The starting design is a 93-residue helical minibinder that sits against the bacterial large ribosomal subunit protein uL23, mainly through its fourth helix.

Target: MSTIYDVLRRPVITEKSTYQAGKLNQYTFEVAPDATKTLVKDAVETLFDVDVVRVNIINVPAKRSRRARSRRLLVRKPGYKKAIVTLAEGQTIDAFEGVL

Starting binder: PSVIEIMENEFQERYDITEDREVKRYIRRLQRILRKVKREKNRGNFRRAKRYARELKAVLMEDRNRVKEAGLHDEAEFFIVMWFLALKLYLML

The predicted pose of the binder on its target:
Amino acid sequence: MSTIYDVLRRPVITEKSTYQAGKLNQYTFEVAPDATKTLVKDAVETLFDVDVVRVNIINVPAKRSRRARSRRLLVRKPGYKKAIVTLAEGQTIDAFEGVL
Amino acid sequence: PSVIEIMENEFQERYDITEDREVKRYIRRLQRILRKVKREKNRGNFRRAKRYARELKAVLMEDRNRVKEAGLHDEAEFFIVMWFLALKLYLML
């Protein structure tokens, strides 16, 4: 279903993911629900011309929340899948330099 | 929704909420380039659409660098996310 061109939905840019990129050579992406480690690896290598040594897939569960003012249960945040991609030693994704 | 539709919505949403006049100006330029990509793609002019997508990528990175230098880190993050979408668009054309 997903291809190497659409499996990576968006980069995840947070304090944690910035630390991971700077210290652990790890980059985090929100990925399609049907993403596999192999598809994510192929996508990252193709898009950024790098060597990927590891991919960790994390299923972030859906959440329920309640707005304080309404007291009724609100729309659950849908779950999503993210991937943490580790690059070969000495490699970086140059597009993210200075962003993270 | 298609990559173009996602980008159209994200640009307009950010335009509506930003208060910085330079960021608004940057977004308007990006919207014009994206409309050219959409127009040429719809006409079947894929080589020209791909050239406009390359321009969109380049201008996005320029705008990211400008806002980063100005200390506008949220805007810089927005532009790199949009740059990622423009890269995907370019590769798909």

Along that helix, F84 nestles among target residues L8, R9, R10, P11, F29 and F48, while K88 hydrogen-bonds to the backbone of target L8. Binder I80, W83, L87, L91 and M92 rest on target V99, A95, F48, L47 and Y5, respectively. Every structure and binding outcome here comes from prediction, not measurement.

What does I80→K do to the starting design? Predicted binding is much weaker. Isoleucine lies against target V99, whereas the mutant cannot be placed reliably. A charged side chain probably suits this nonpolar spot poorly.

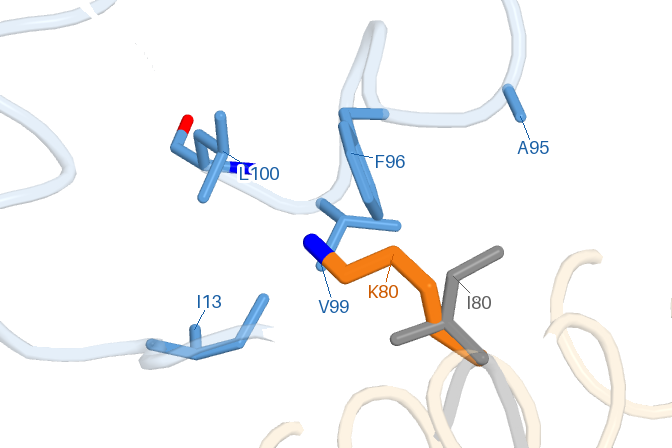
I80→K laid onto the earlier pose near target F96 and V99, with the old side chain gray, the new one orange and target residues blue. The close-ups each come from a single predicted structure, whose polar contacts are dashed; some don't hold up in repeat predictions, and the text doesn't count them.

How does K68→Y, in helix 3, fare? It is predicted to be neutral and is not kept. Neither lysine nor tyrosine makes a lasting contact with the target here.

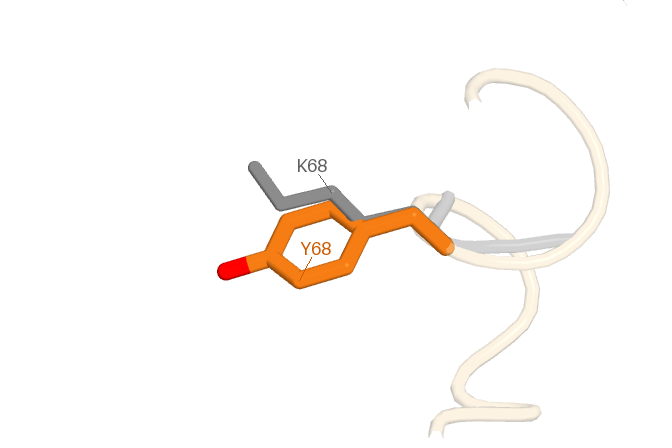
K68→Y, with the old binder laid onto the new pose and no target residue near enough to draw.

What about E77→W/I80→M, in helix 4? This mutant underperforms in silico. Beforehand, E77 grazes target I13 and I80 meets target V99; afterwards, the binding mode is uncertain. Either the bulky ring or the loss of isoleucine's branched shape could be responsible.

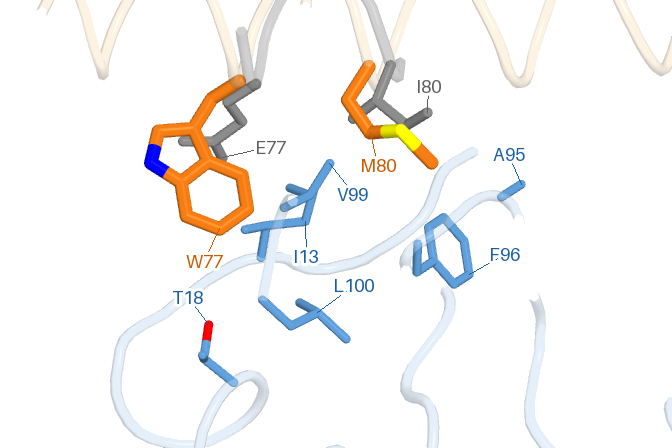
E77→W/I80→M with target I13, T18, F96 and V99.

What follows from K68→E/F84→V? The modelled interaction gets much weaker, with no dependable placement. Valine seems too small to fill the phenylalanine's site around target P11, F29 and F48. Binder K68 has no stable partner to lose, though its charge reversal may also matter.

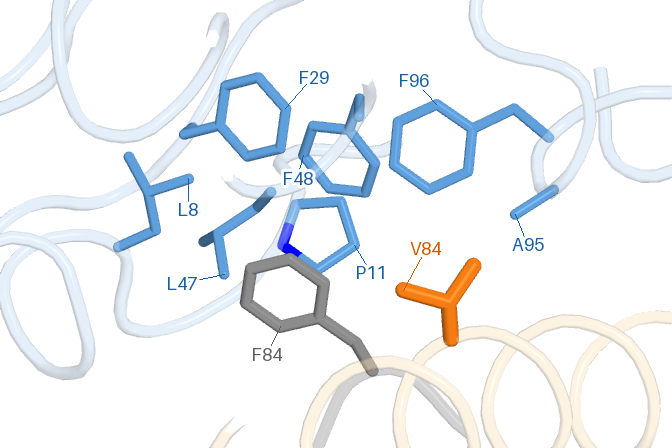
F84→V among target L8, P11, F29 and F48.

Where does F84→Y/K88→Y/M92→T rank? It ranks far lower than the start, and its pose is unresolved. The replacements add a hydroxyl to the enclosed ring, remove the lysine that bonds to target L8, and shorten the side chain on target Y5. Their effects cannot be separated.

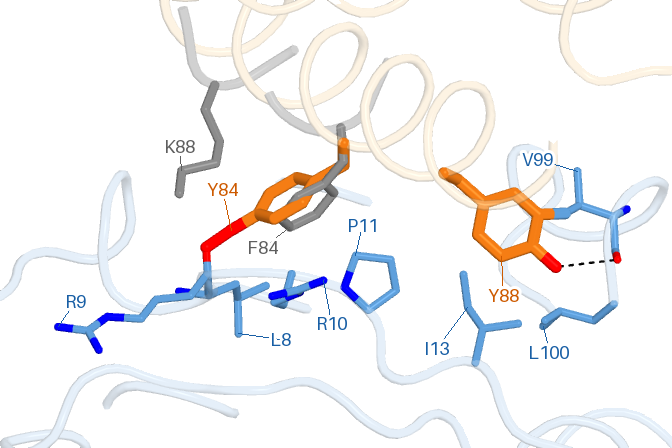
F84→Y/K88→Y with target L8, R9, R10 and P11.

What happens with V81→Y, in helix 4? Predicted binding is stronger, and this mutant becomes the running best. Valine only brushes target R10, but tyrosine lies against it, and binder I80 gains contact with target P11. The broad ring plausibly gives the arginine more surface to rest on.

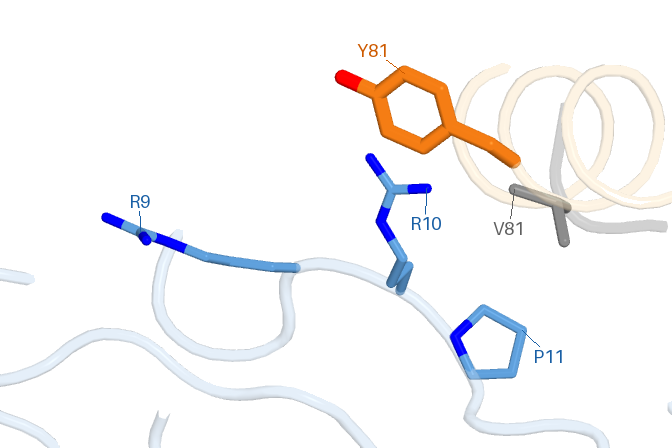
V81→Y beside target R9, R10 and P11.

How does Y81→R compare with the running best? It ranks lower, so tyrosine stays. Arginine still reaches target R10, but binder I80 loses target P11. Placing like charges together may make this a poorer pairing.

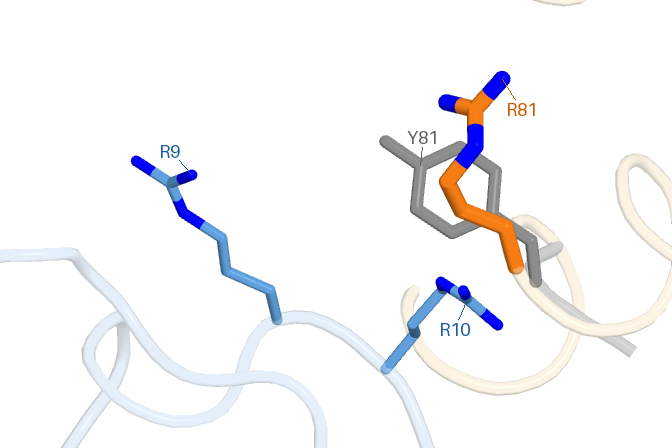
Y81→R beside target R9 and R10.

What is the effect of K88→L/L91→Y? The pair is predicted to be strongly deleterious. In the running best, K88 bonds to the backbone of target Y5 and L8, and L91 touches target L47. The mutant has no trustworthy pose. Leucine's side chain cannot supply those bonds, and tyrosine's bulk may add to the cost.

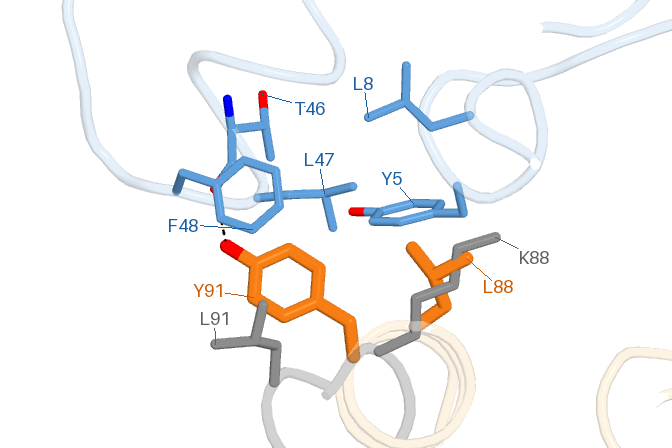
K88→L/L91→Y with target Y5, L8 and L47.

And Y81→Q/F84→D/K88→I? Predicted binding is far weaker, and no clear docking emerges. The binder gives up its ring on target R10, its ring beside target P11 and F29, and the amine that bonds to the target backbone. Burying aspartate is probably costly, but it is not tested alone.

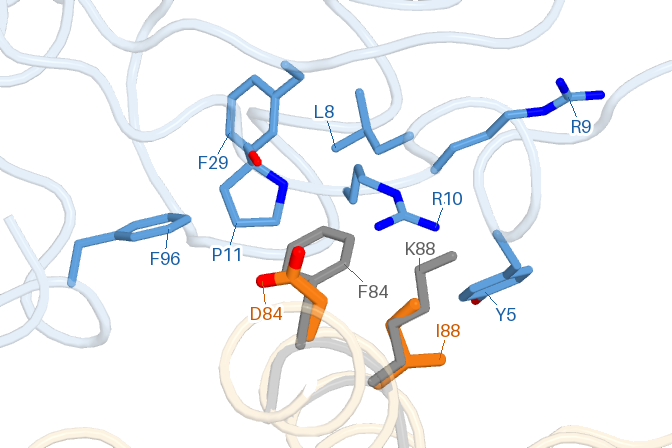
F84→D/K88→I laid onto the earlier pose, near target Y5, L8, P11 and F29.

What comes of F84→Y/L91→E? It underperforms in silico by a wide margin, leaving the new contacts uncertain. Both replacements add polarity at nonpolar contacts, one near target F29 and F96, the other on target L47. Either might pay a price for shedding water.

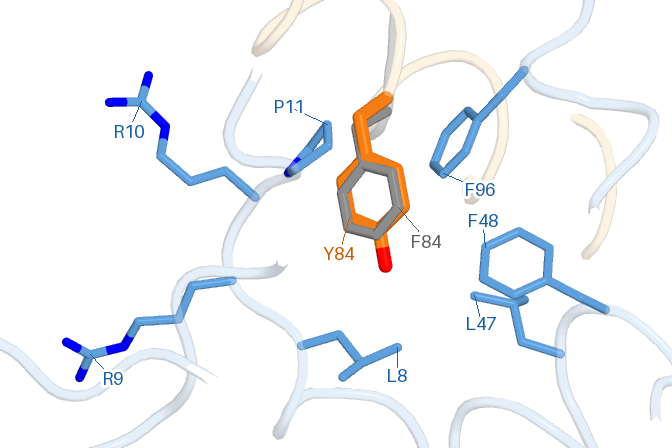
F84→Y among target L8, P11, F48 and F96.

How does the binder respond to R64→I/L87→E/L91→K? The modelled interaction gets stronger, and all three are carried forward. K91 keeps leucine's contact with target L47, adds target Y5 and forms a salt bridge with target D49. In helix 3, I64 gives up arginine's bond to the target V99 backbone and just skims target A95. E87 only grazes target L47 and F48, whereas leucine sat on target F48 and A95.

The pose also shifts. Binder K68 now bonds to the backbone of target A95 and E97, and binder M61 moves from target V99 to A95, while binder I80 and W83 lose target P11 and F96, respectively. The salt bridge is an appealing explanation, but no single replacement can take the credit.

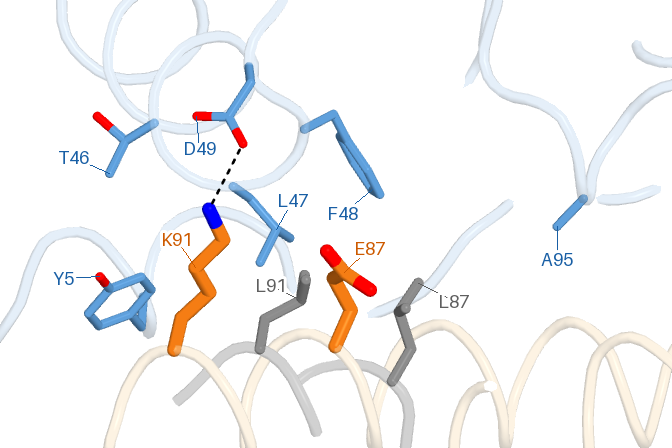
L87→E/L91→K with target Y5, L47, F48 and D49.

What does K88→T do to this new running best? Predicted binding is much weaker. Lysine bonds to the backbone of target Y5 and L8 and leans on target L47; with threonine, the binder has no reliable placement. Threonine can hydrogen-bond too, so lysine's reach and charge are probably what count.

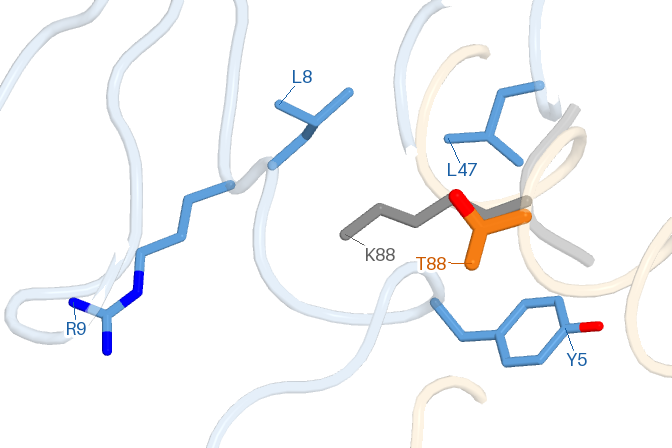
K88→T near target Y5, L8, R9 and L47.

Where does M61→Q/H73→N/W83→L land? It ranks lower. Tryptophan spans target F48, I93 and A95, while leucine retains only A95. Binder Q61 scarcely reaches that alanine, and N73, in helix 4, loses histidine's bond to the target V99 backbone and its contact with target L100. Binder K68 trades its backbone bonds for one to target G98, and I80 gains target I13, apparently too little to offset the losses.

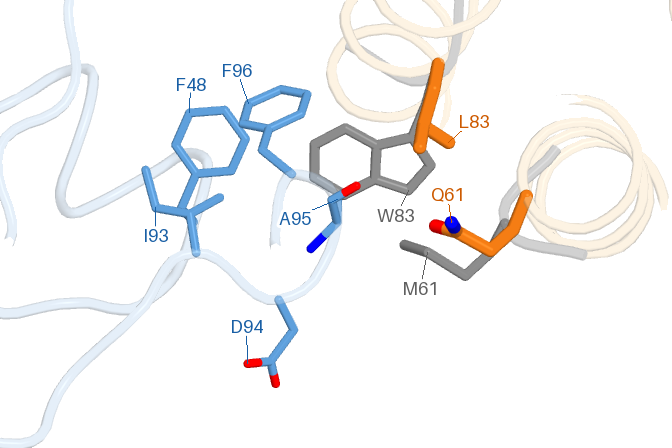
M61→Q/W83→L with target F48, I93, D94 and A95.

What about I64→W/W83→V? The modelled interaction gets weaker. W64 gains a hydrogen bond to the backbone of target A95, but V83 keeps only A95 from the tryptophan's patch. Binder K68 and H73 lose their bonds to target A95 and V99, binder I80 takes over from E77 on target I13, and binder E87 settles on target F48. Both mutants that shrink W83 rank lower, suggesting that its large ring matters, though neither isolates it.

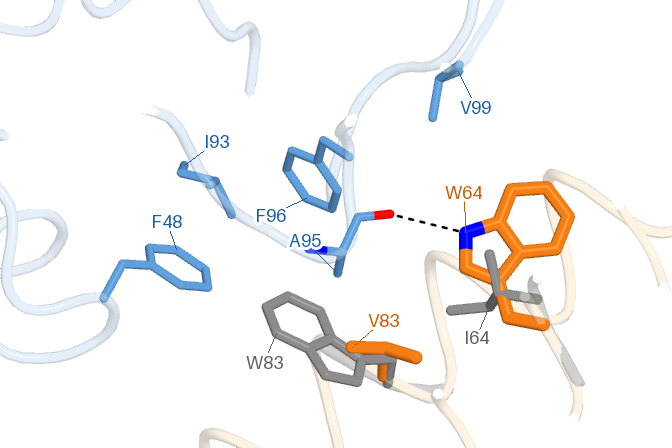
I64→W/W83→V with target F48, I93, A95 and V99.

How does R21→K/E87→Q fare? It outperforms the running best in silico and takes its place. Where glutamate made only glancing contact, glutamine bonds to the backbone of target L47 and lies against target F48. Its amide can donate a hydrogen bond, which a carboxylate cannot. Binder M61 gains target D94, while K68 loses its bond to target A95 and F84 its contact with target L47. Position 21, in helix 2, has no lasting target contact either way, so Q87 is the likelier cause.

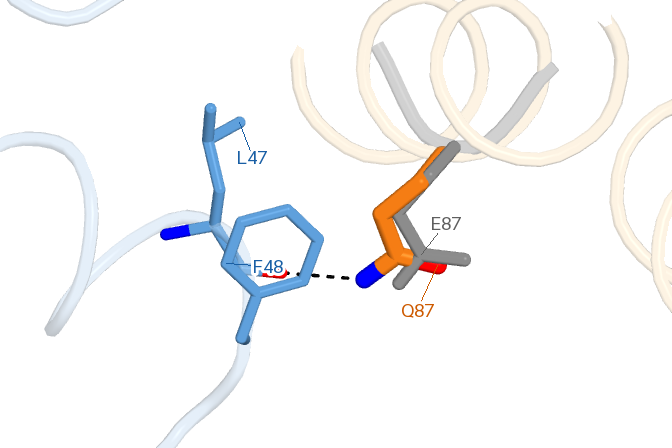
E87→Q beside target L47 and F48.

What results from Y81→L/F84→I? This is predicted to be strongly deleterious, and the mutant cannot be docked with confidence. Both side chains remain hydrophobic, but the rings on target R10 and in the site around target P11 and F29 are gone. Aromatic size and shape seem to matter at one or both positions.

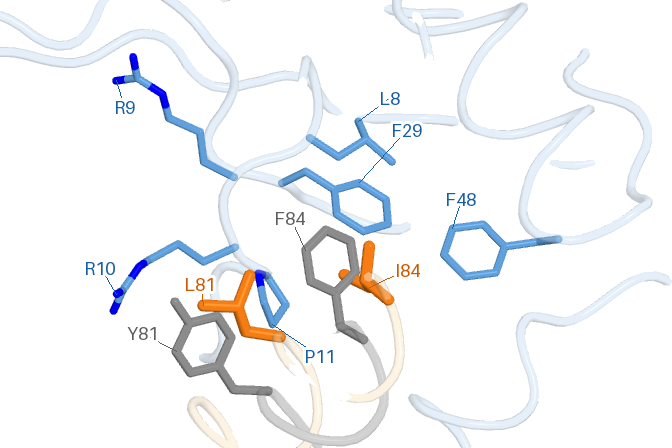
Y81→L/F84→I with target R10, P11, F29 and F48.

The best design overall carries R21→K/R64→I/V81→Y/L87→Q/L91→K. It ranks far higher than the start, and its interface is predicted with confidence.

Final binder: PSVIEIMENEFQERYDITEDKEVKRYIRRLQRILRKVKREKNRGNFRRAKRYARELKAVLMEDINRVKEAGLHDEAEFFIYMWFLAQKLYKML

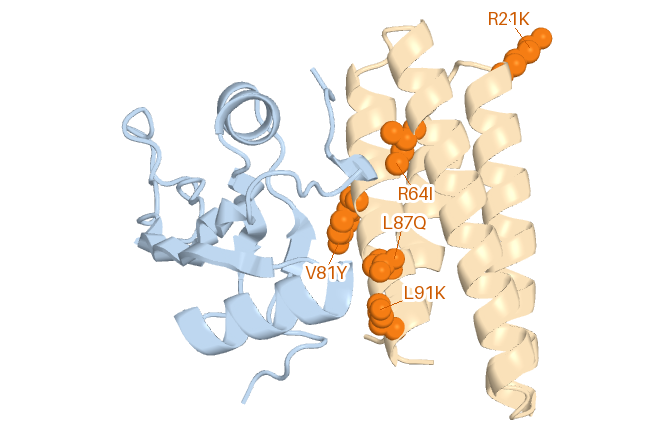
The final complex, with the target pale blue, the binder pale orange and side chains that differ from the start as orange spheres.

Against uL23, the predictions favor a helix with a nonpolar, largely aromatic center. On the binder, that means F84 in the site around target P11, F29 and F48, W83 across target F48, I93 and A95, Y81 on target R10, and I80 against target I13, F96 and V99. Around this center they favor long polar side chains with specific partners: K88 for the target L8 backbone, Q87 for the target L47 backbone, and K91 for target D49. In the final pose, helix 3 adds M61 on target D94 and A95, and K68 bonded to the target E97 backbone.

Single replacements argue against lysine at binder position 80, arginine at 81 and threonine at 88. Less directly, the combined replacements suggest avoiding a smaller residue at 83, a smaller or more polar one at 84, and an acidic one at 87 or 91.